The starting design is a 63-residue minibinder that lays its helix and second strand against 5-hydroxyisourate hydrolase from Erpetoichthys calabaricus.

Target: MRMALASGSILTTHVLNTANGIPAAHLGLSIHRADSVHSEWNFVSTGITNSDGRCFNLLTSETFTPGIYKIRFETGDYWNKLGEVGFYPYVEIIFNITDPTQKHHLPLLISRFSYSTYRGS

Starting design: SISEYERIVRLKITLILENGEVRVLELIVKRSKGQRTVELIVEMFEESGLPVEEVIVKEEVLQ

Computed backbone of the complex, before any changes:
Amino acid sequence: MRMALASGSILTTHVLNTANGIPAAHLGLSIHRADSVHSEWNFVSTGITNSDGRCFNLLTSETFTPGIYKIRFETGDYWNKLGEVGFYPYVEIIFNITDPTQKHHLPLLISRFSYSTYRGS
Amino acid sequence: SISEYERIVRLKITLILENGEVRVLELIVKRSKGQRTVELIVEMFEESGLPVEEVIVKEEVLQ
């Protein structure tokens, strides 16, 4: 069965543990929206990656407004649960969403000493 | 952990995308997991709407 994005999902993510060749399962994350008027980050949602390293429903039509968002991946905690230590205690990626009709996929490749991301189309 | 005894390598992964773009990733991985890591990355690029035409992998053993 092909996994389809959940109804109303604007943002999804997929995390891979490239050092060990596995999905990064059970990795915690949270999303905040920039409030430029008050110079603050306002909480939007939280999630945890499933056994395939994916997390859905991070941002939906009900929670979406165009703007600057930050997703925080609890990568340090992930490595600690594996009995390893990563160089980055967490990873934050800031991105801009302007078009709610487009789906946004935010992949993250992690190892103990590096991370990479790119924008999926 | 048992994984501490496994050889660690640097992989240079060149992805030639169907749209003509080229992406280069350099990763430090367990040698025995290198092929699986490449497979997962290709799957992730395809899921992201960036279908991969060709993959070139070069391995360097770390000292």

Binder strand 2 and the early helix meet target residues T18 to G21. Later helix turns cover target strand residues H14, L16 and P107, and reach target R54 and loop residue Y118. All structures and mutation effects here are computed predictions, not measurements. Mutations always refer to the binder.

## Design 1

Problem: Strand residue L25 grazes target L109, and loop residue G49 grazes target S121. What do L25F and G49L do together?

Solution: The pair is predicted to bind worse, with no reliable pose. Added bulk or lost glycine flexibility could be responsible.

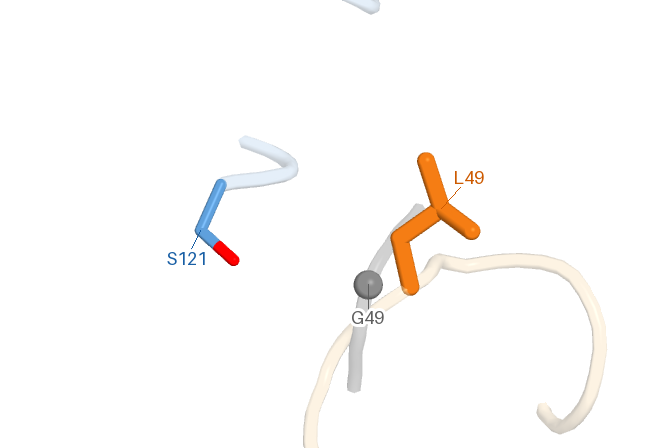
G49L overlaid on the earlier pose near target S121, with the old residue gray, the new orange and the target blue. The close-ups each come from a single predicted structure, whose polar contacts are dashed; some don't hold up in repeat predictions, and the text doesn't count them.

## Design 2

Problem: Helix residue F45 rests against target Y118. Can F45L serve instead?

Solution: Predicted binding worsens, and the placement becomes uncertain. Leucine is hydrophobic but may miss the ring-to-ring contact.

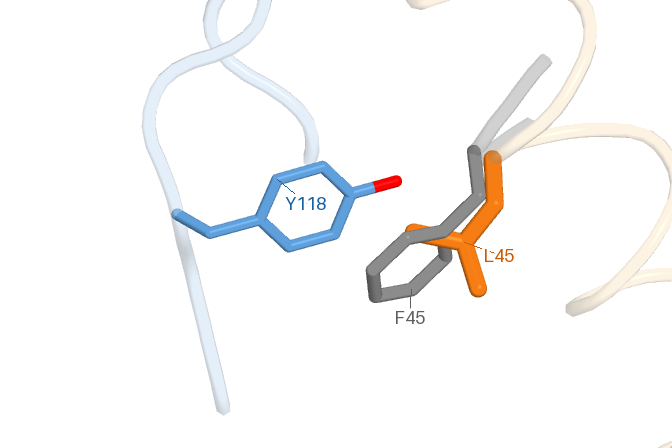
F45L beside target Y118.

## Design 3

Problem: Helix residue E47 hydrogen-bonds to target H14, touches target H105 and forms a salt bridge with target R54. What follows from E47D?

Solution: It is predicted to be tolerated, but is not kept. The shorter aspartate retains only the salt bridge, suggesting that charge matters most here.

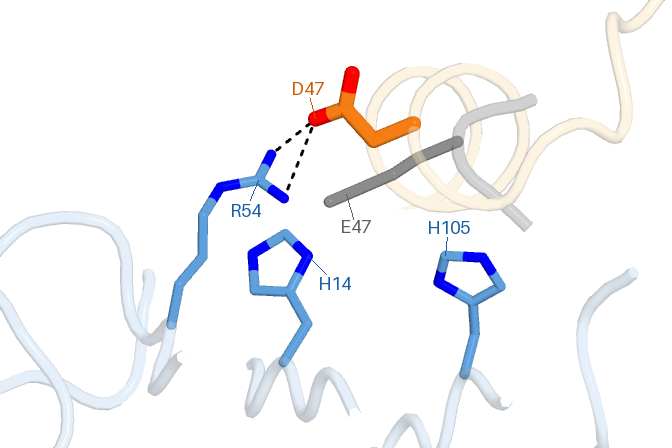
E47D with target H14, R54 and H105.

## Design 4

Problem: Strand residues L27 and V29 touch target T18 and A19, respectively. How do L27H and V29Y fare?

Solution: Together they are predicted to be damaging, and no dependable pose emerges. Larger, more polar rings may fit this loop poorly, though neither is tested alone.

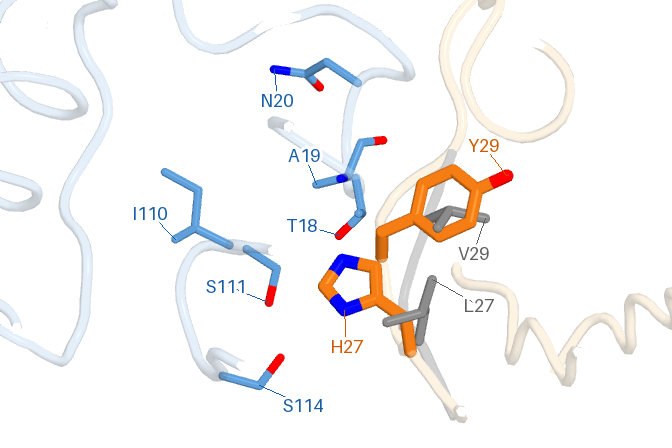
L27H and V29Y overlaid on the earlier pose near target T18, A19 and N20.

## Design 5

Problem: Helix residue T37 hydrogen-bonds to the backbone of target T18 and G21. What does T37L do?

Solution: Predicted binding is about unchanged, and T37 stays. Leucine touches both residues without hydrogen bonds, while binder V29 and K30 lose their loop contacts. Nonpolar packing may offset those losses.

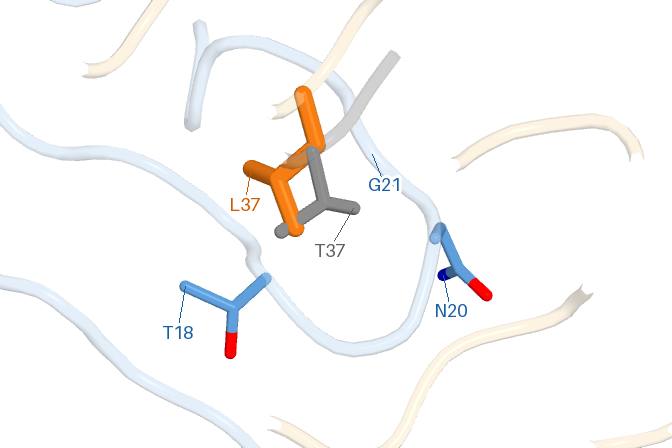
T37L with target T18, N20 and G21.

## Design 6

Problem: Helix residue E39 has no consistent target contact. Does E39R matter?

Solution: The charge reversal is predicted to be damaging and leaves the pose unsettled. Direct contacts do not explain why.

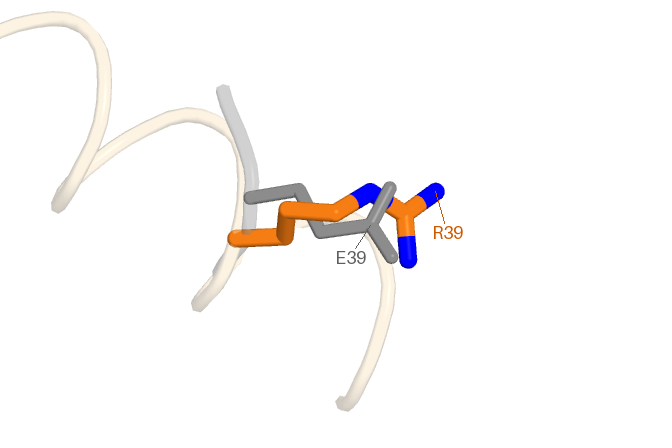
E39R, with no target residue close enough to draw.

## Design 7

Problem: F45I puts a branched side chain where the helix meets target Y118. Does it suit?

Solution: This design is predicted to bind worse and cannot be placed reliably. Like leucine, isoleucine lacks the flat face that probably suits tyrosine.

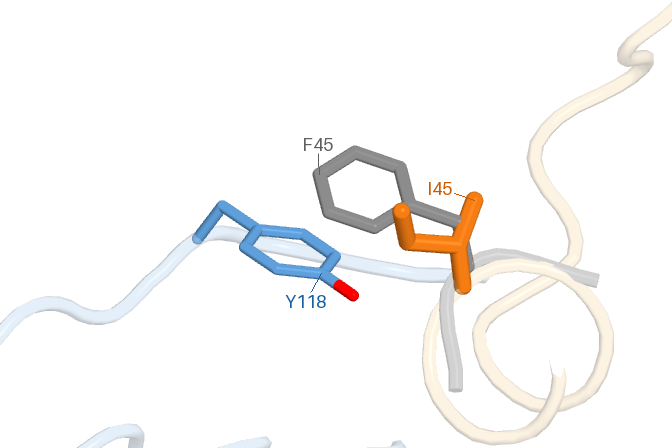
F45I beside target Y118.

## Design 8

Problem: F45A trades the same ring against target Y118 for a methyl group. What happens?

Solution: Predicted binding falls, with no clear pose. Alanine favors helices but is probably too short to replace the ring's contact.

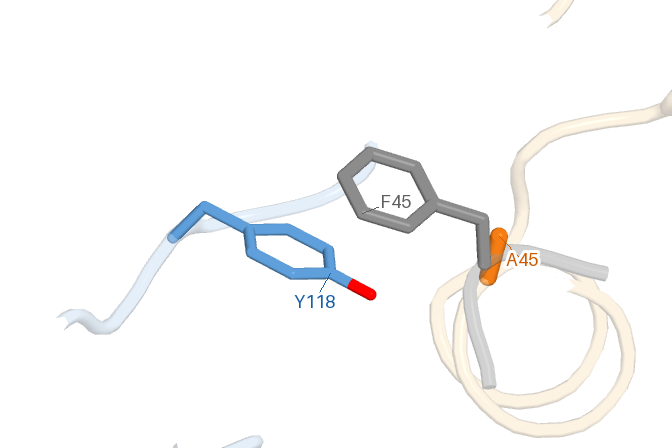
F45A beside target Y118.

## Design 9

Problem: Helix residue M44 nestles among target H14, L16, P107, L109 and Y118. How does M44Q fare?

Solution: It is predicted to bind far better and becomes the best design so far. Glutamine keeps these contacts except target L109, and hydrogen-bonds to target Y118 and the backbone of target H14. Binder L50 also gains target G120. The likely benefit is an amide that satisfies polar groups while filling similar space.

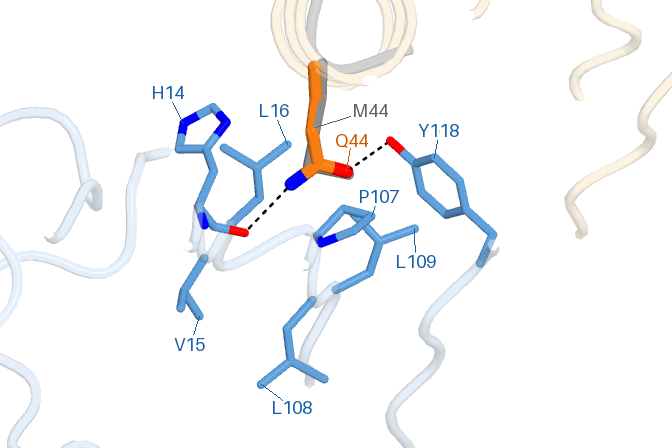
M44Q among target H14, L16, P107, L109 and Y118.

## Design 10

Problem: With Q44 in place, S48 at the helix end only brushes target H105, P107, Y118, G120 and S121. What does S48G do?

Solution: It is predicted to be very damaging. Glycine makes a backbone hydrogen bond with target S121, but binder T37 loses its bond to target G21. Extra flexibility may loosen the helix.

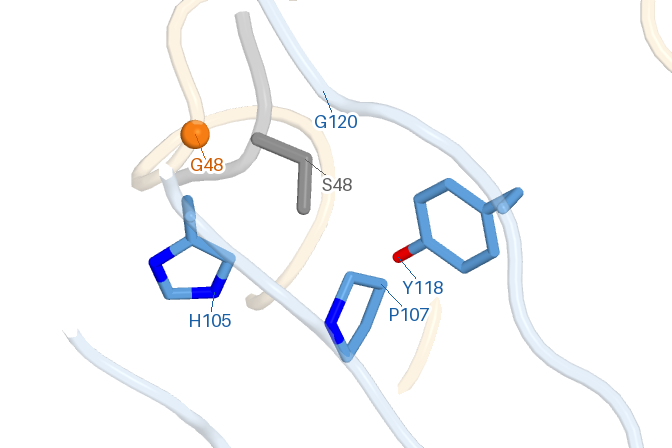
S48G with target H105, P107, Y118 and G120.

## Design 11

Problem: Strand residue V29 lies against target A19. What is the effect of V29E?

Solution: Predicted binding drops sharply, and no trustworthy pose remains. Burying a charge against alanine's methyl group is probably costly.

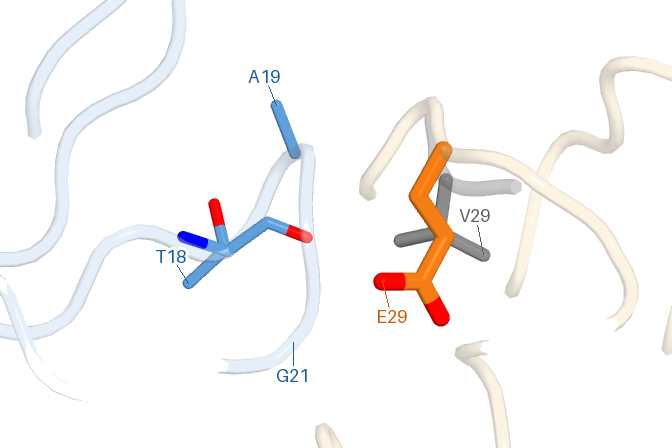
V29E near target T18, A19 and G21.

## Design 12

Problem: On the helix, R36 touches target G21, while E47 pairs with target R54 and touches target H105. What about R36Y with E47D?

Solution: The combination is predicted to be advantageous, and both mutations carry forward. Y36 lies against target G21, and D47 keeps the salt bridge. A ring may cover the exposed glycine well, but E47D was neutral only in an earlier background, so credit remains uncertain.

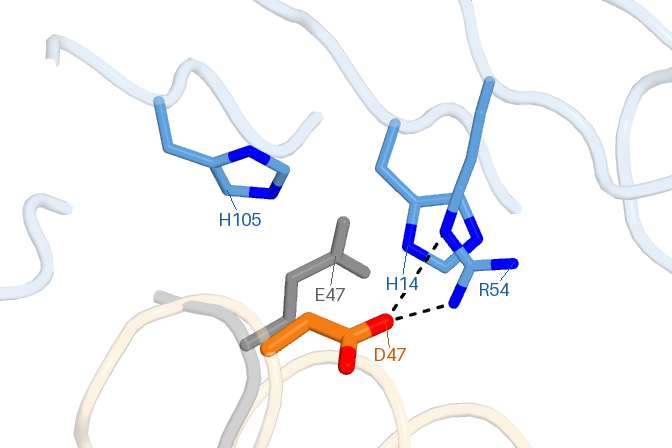
E47D with target H14, R54 and H105.

## Design 13

Problem: Strand residue K30 bonds backbone to backbone with target A19 and hydrogen-bonds to target N20. How does K30N compare?

Solution: It is predicted to bind worse. Both bonds persist, and binder I41 gains contact with target T18, so the contacts leave this unexplained.

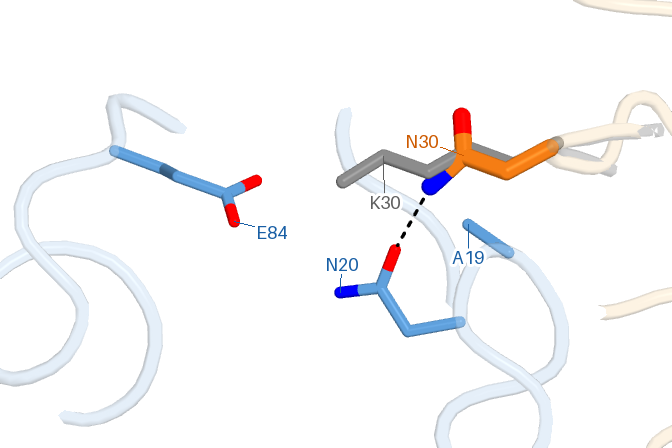
K30N with target A19, N20 and E84.

## Design 14

Problem: Helix residues E43 and D47 both form salt bridges with target R54. What do E43P and D47E do?

Solution: The pair is predicted to bind far worse, without a reliable pose. Proline removes a charge and disrupts helices, making it the likelier cause, although it is not tested alone.

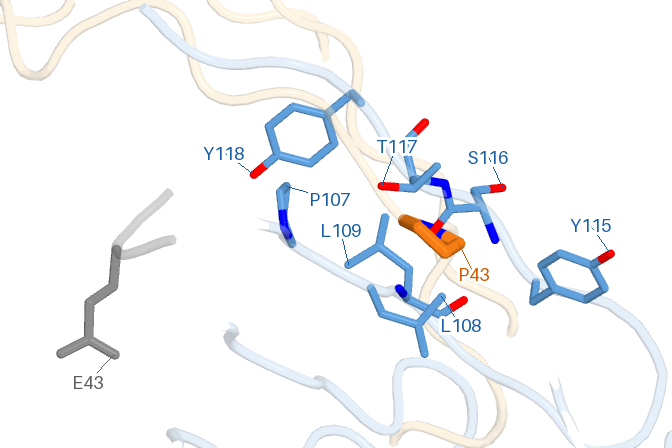
E43P overlaid on the earlier pose, with target P107, L109 and Y118.

## Design 15

Problem: Helix residue Q44 hydrogen-bonds to target H14 and Y118. With Y36 and D47 present, what does the reversal Q44M do?

Solution: It is predicted to be strongly damaging. Methionine regains target L109 but loses both bonds, supporting the amide's importance.

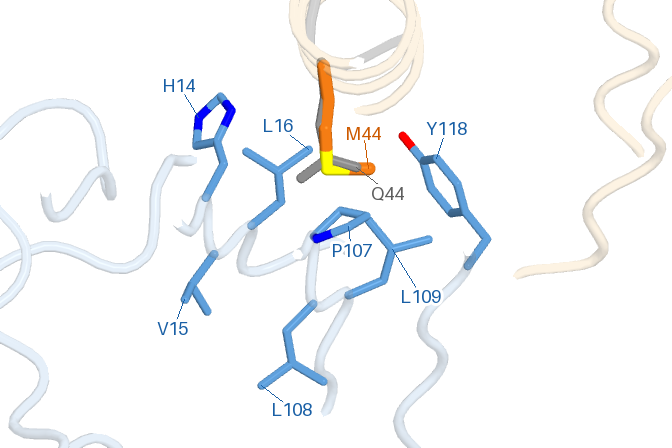
Q44M among target H14, L16, P107, L109 and Y118.

## Design 16

Problem: Helix residue L40 sits against target L16, G21 and I22. Can L40I substitute?

Solution: Predicted binding is far worse, and the placement is doubtful. Isoleucine branches closer to the backbone, which may spoil a close fit despite its equal size.

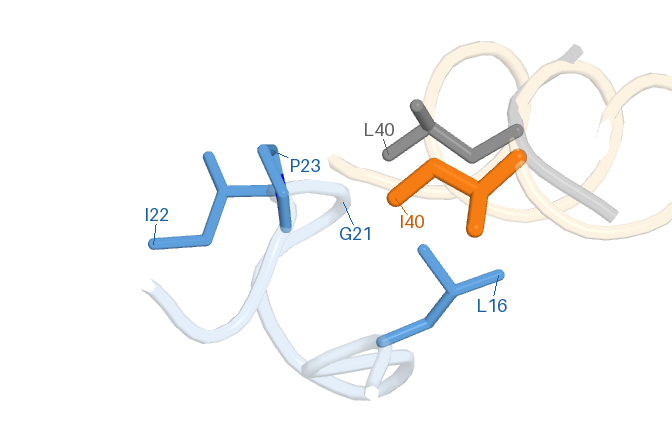
L40I overlaid on the earlier pose near target L16, G21, I22 and P23.

## Design 17

Problem: Strand residue I28 skims target A19, while L40 covers the patch around target L16. How do I28Y and L40A fare?

Solution: They are predicted to bind far worse. In a shifted pose, Y28 meets target H14, R54 and H105, A40 has no stable contact, and hydrogen bonds to target T18 and A19 vanish. Losing leucine may release the helix, or tyrosine may favor another arrangement.

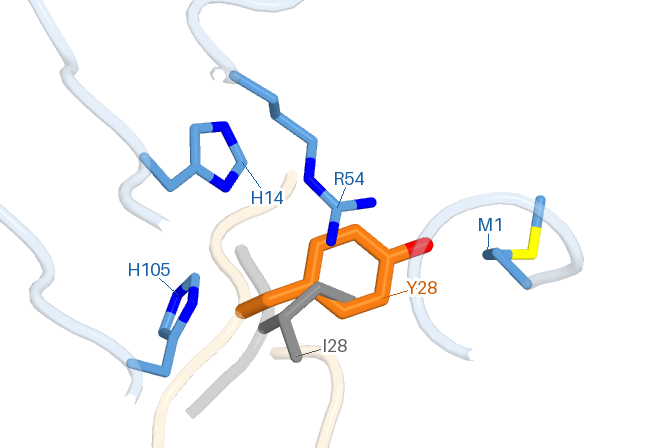
I28Y near target H14, R54 and H105, with the old binder overlaid on the new pose.

## Design 18

Problem: Loop residue L50 contacts target Y118 and G120. What does L50I change?

Solution: It is predicted to be damaging. Both contacts survive, but binder E43 loses its salt bridge with target R54, perhaps through a small helix adjustment.

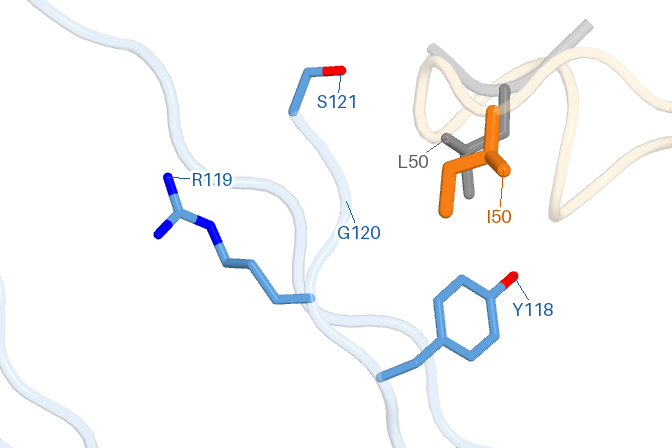
L50I with target Y118, R119, G120 and S121.

## Design 19

Problem: F45Y adds a hydroxyl to the helix ring facing target Y118. What results?

Solution: The design is predicted to bind better, and Y45 is kept. It still rests against target Y118, consistent with an aromatic preference. No new hydrogen bond appears to explain the gain.

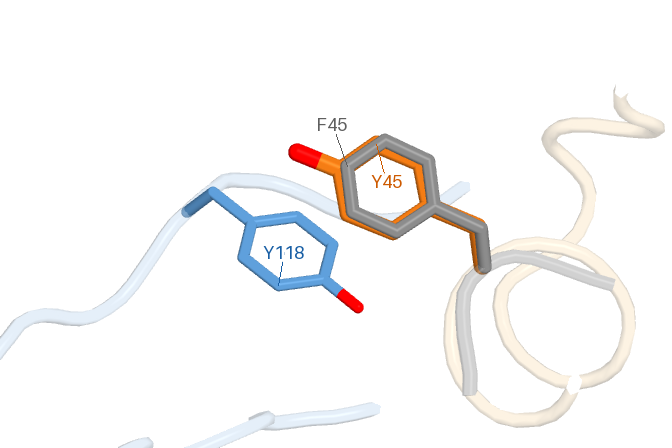
F45Y beside target Y118.

## What this target wants

Design 19 is the best overall. It carries R36Y, M44Q, F45Y and E47D, has a confidently modelled interface, and is predicted to bind far better than the start.

Final design: SISEYERIVRLKITLILENGEVRVLELIVKRSKGQYTVELIVEQYEDSGLPVEEVIVKEEVLQ

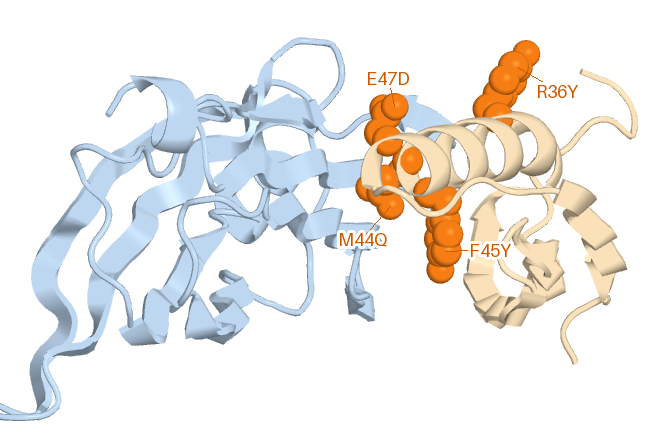
The final complex, with the target pale blue, the binder pale orange and the mutated side chains as orange spheres.

The predictions favor a binder helix with glutamine at 44 to bond with target H14 and Y118, leucine at 40 against target L16 and I22, and an aromatic ring at 45, preferably tyrosine. Either acidic residue at 47 can pair with target R54, and tyrosine at 36 is favored alongside aspartate at 47. On binder strand 2, they favor valine at 29 and lysine at 30 against the target loop.

They disfavor aliphatic replacements at 45, a negative charge at 29, arginine at 39, glycine at 48, isoleucine at 40 or 50, and probably proline within the helix.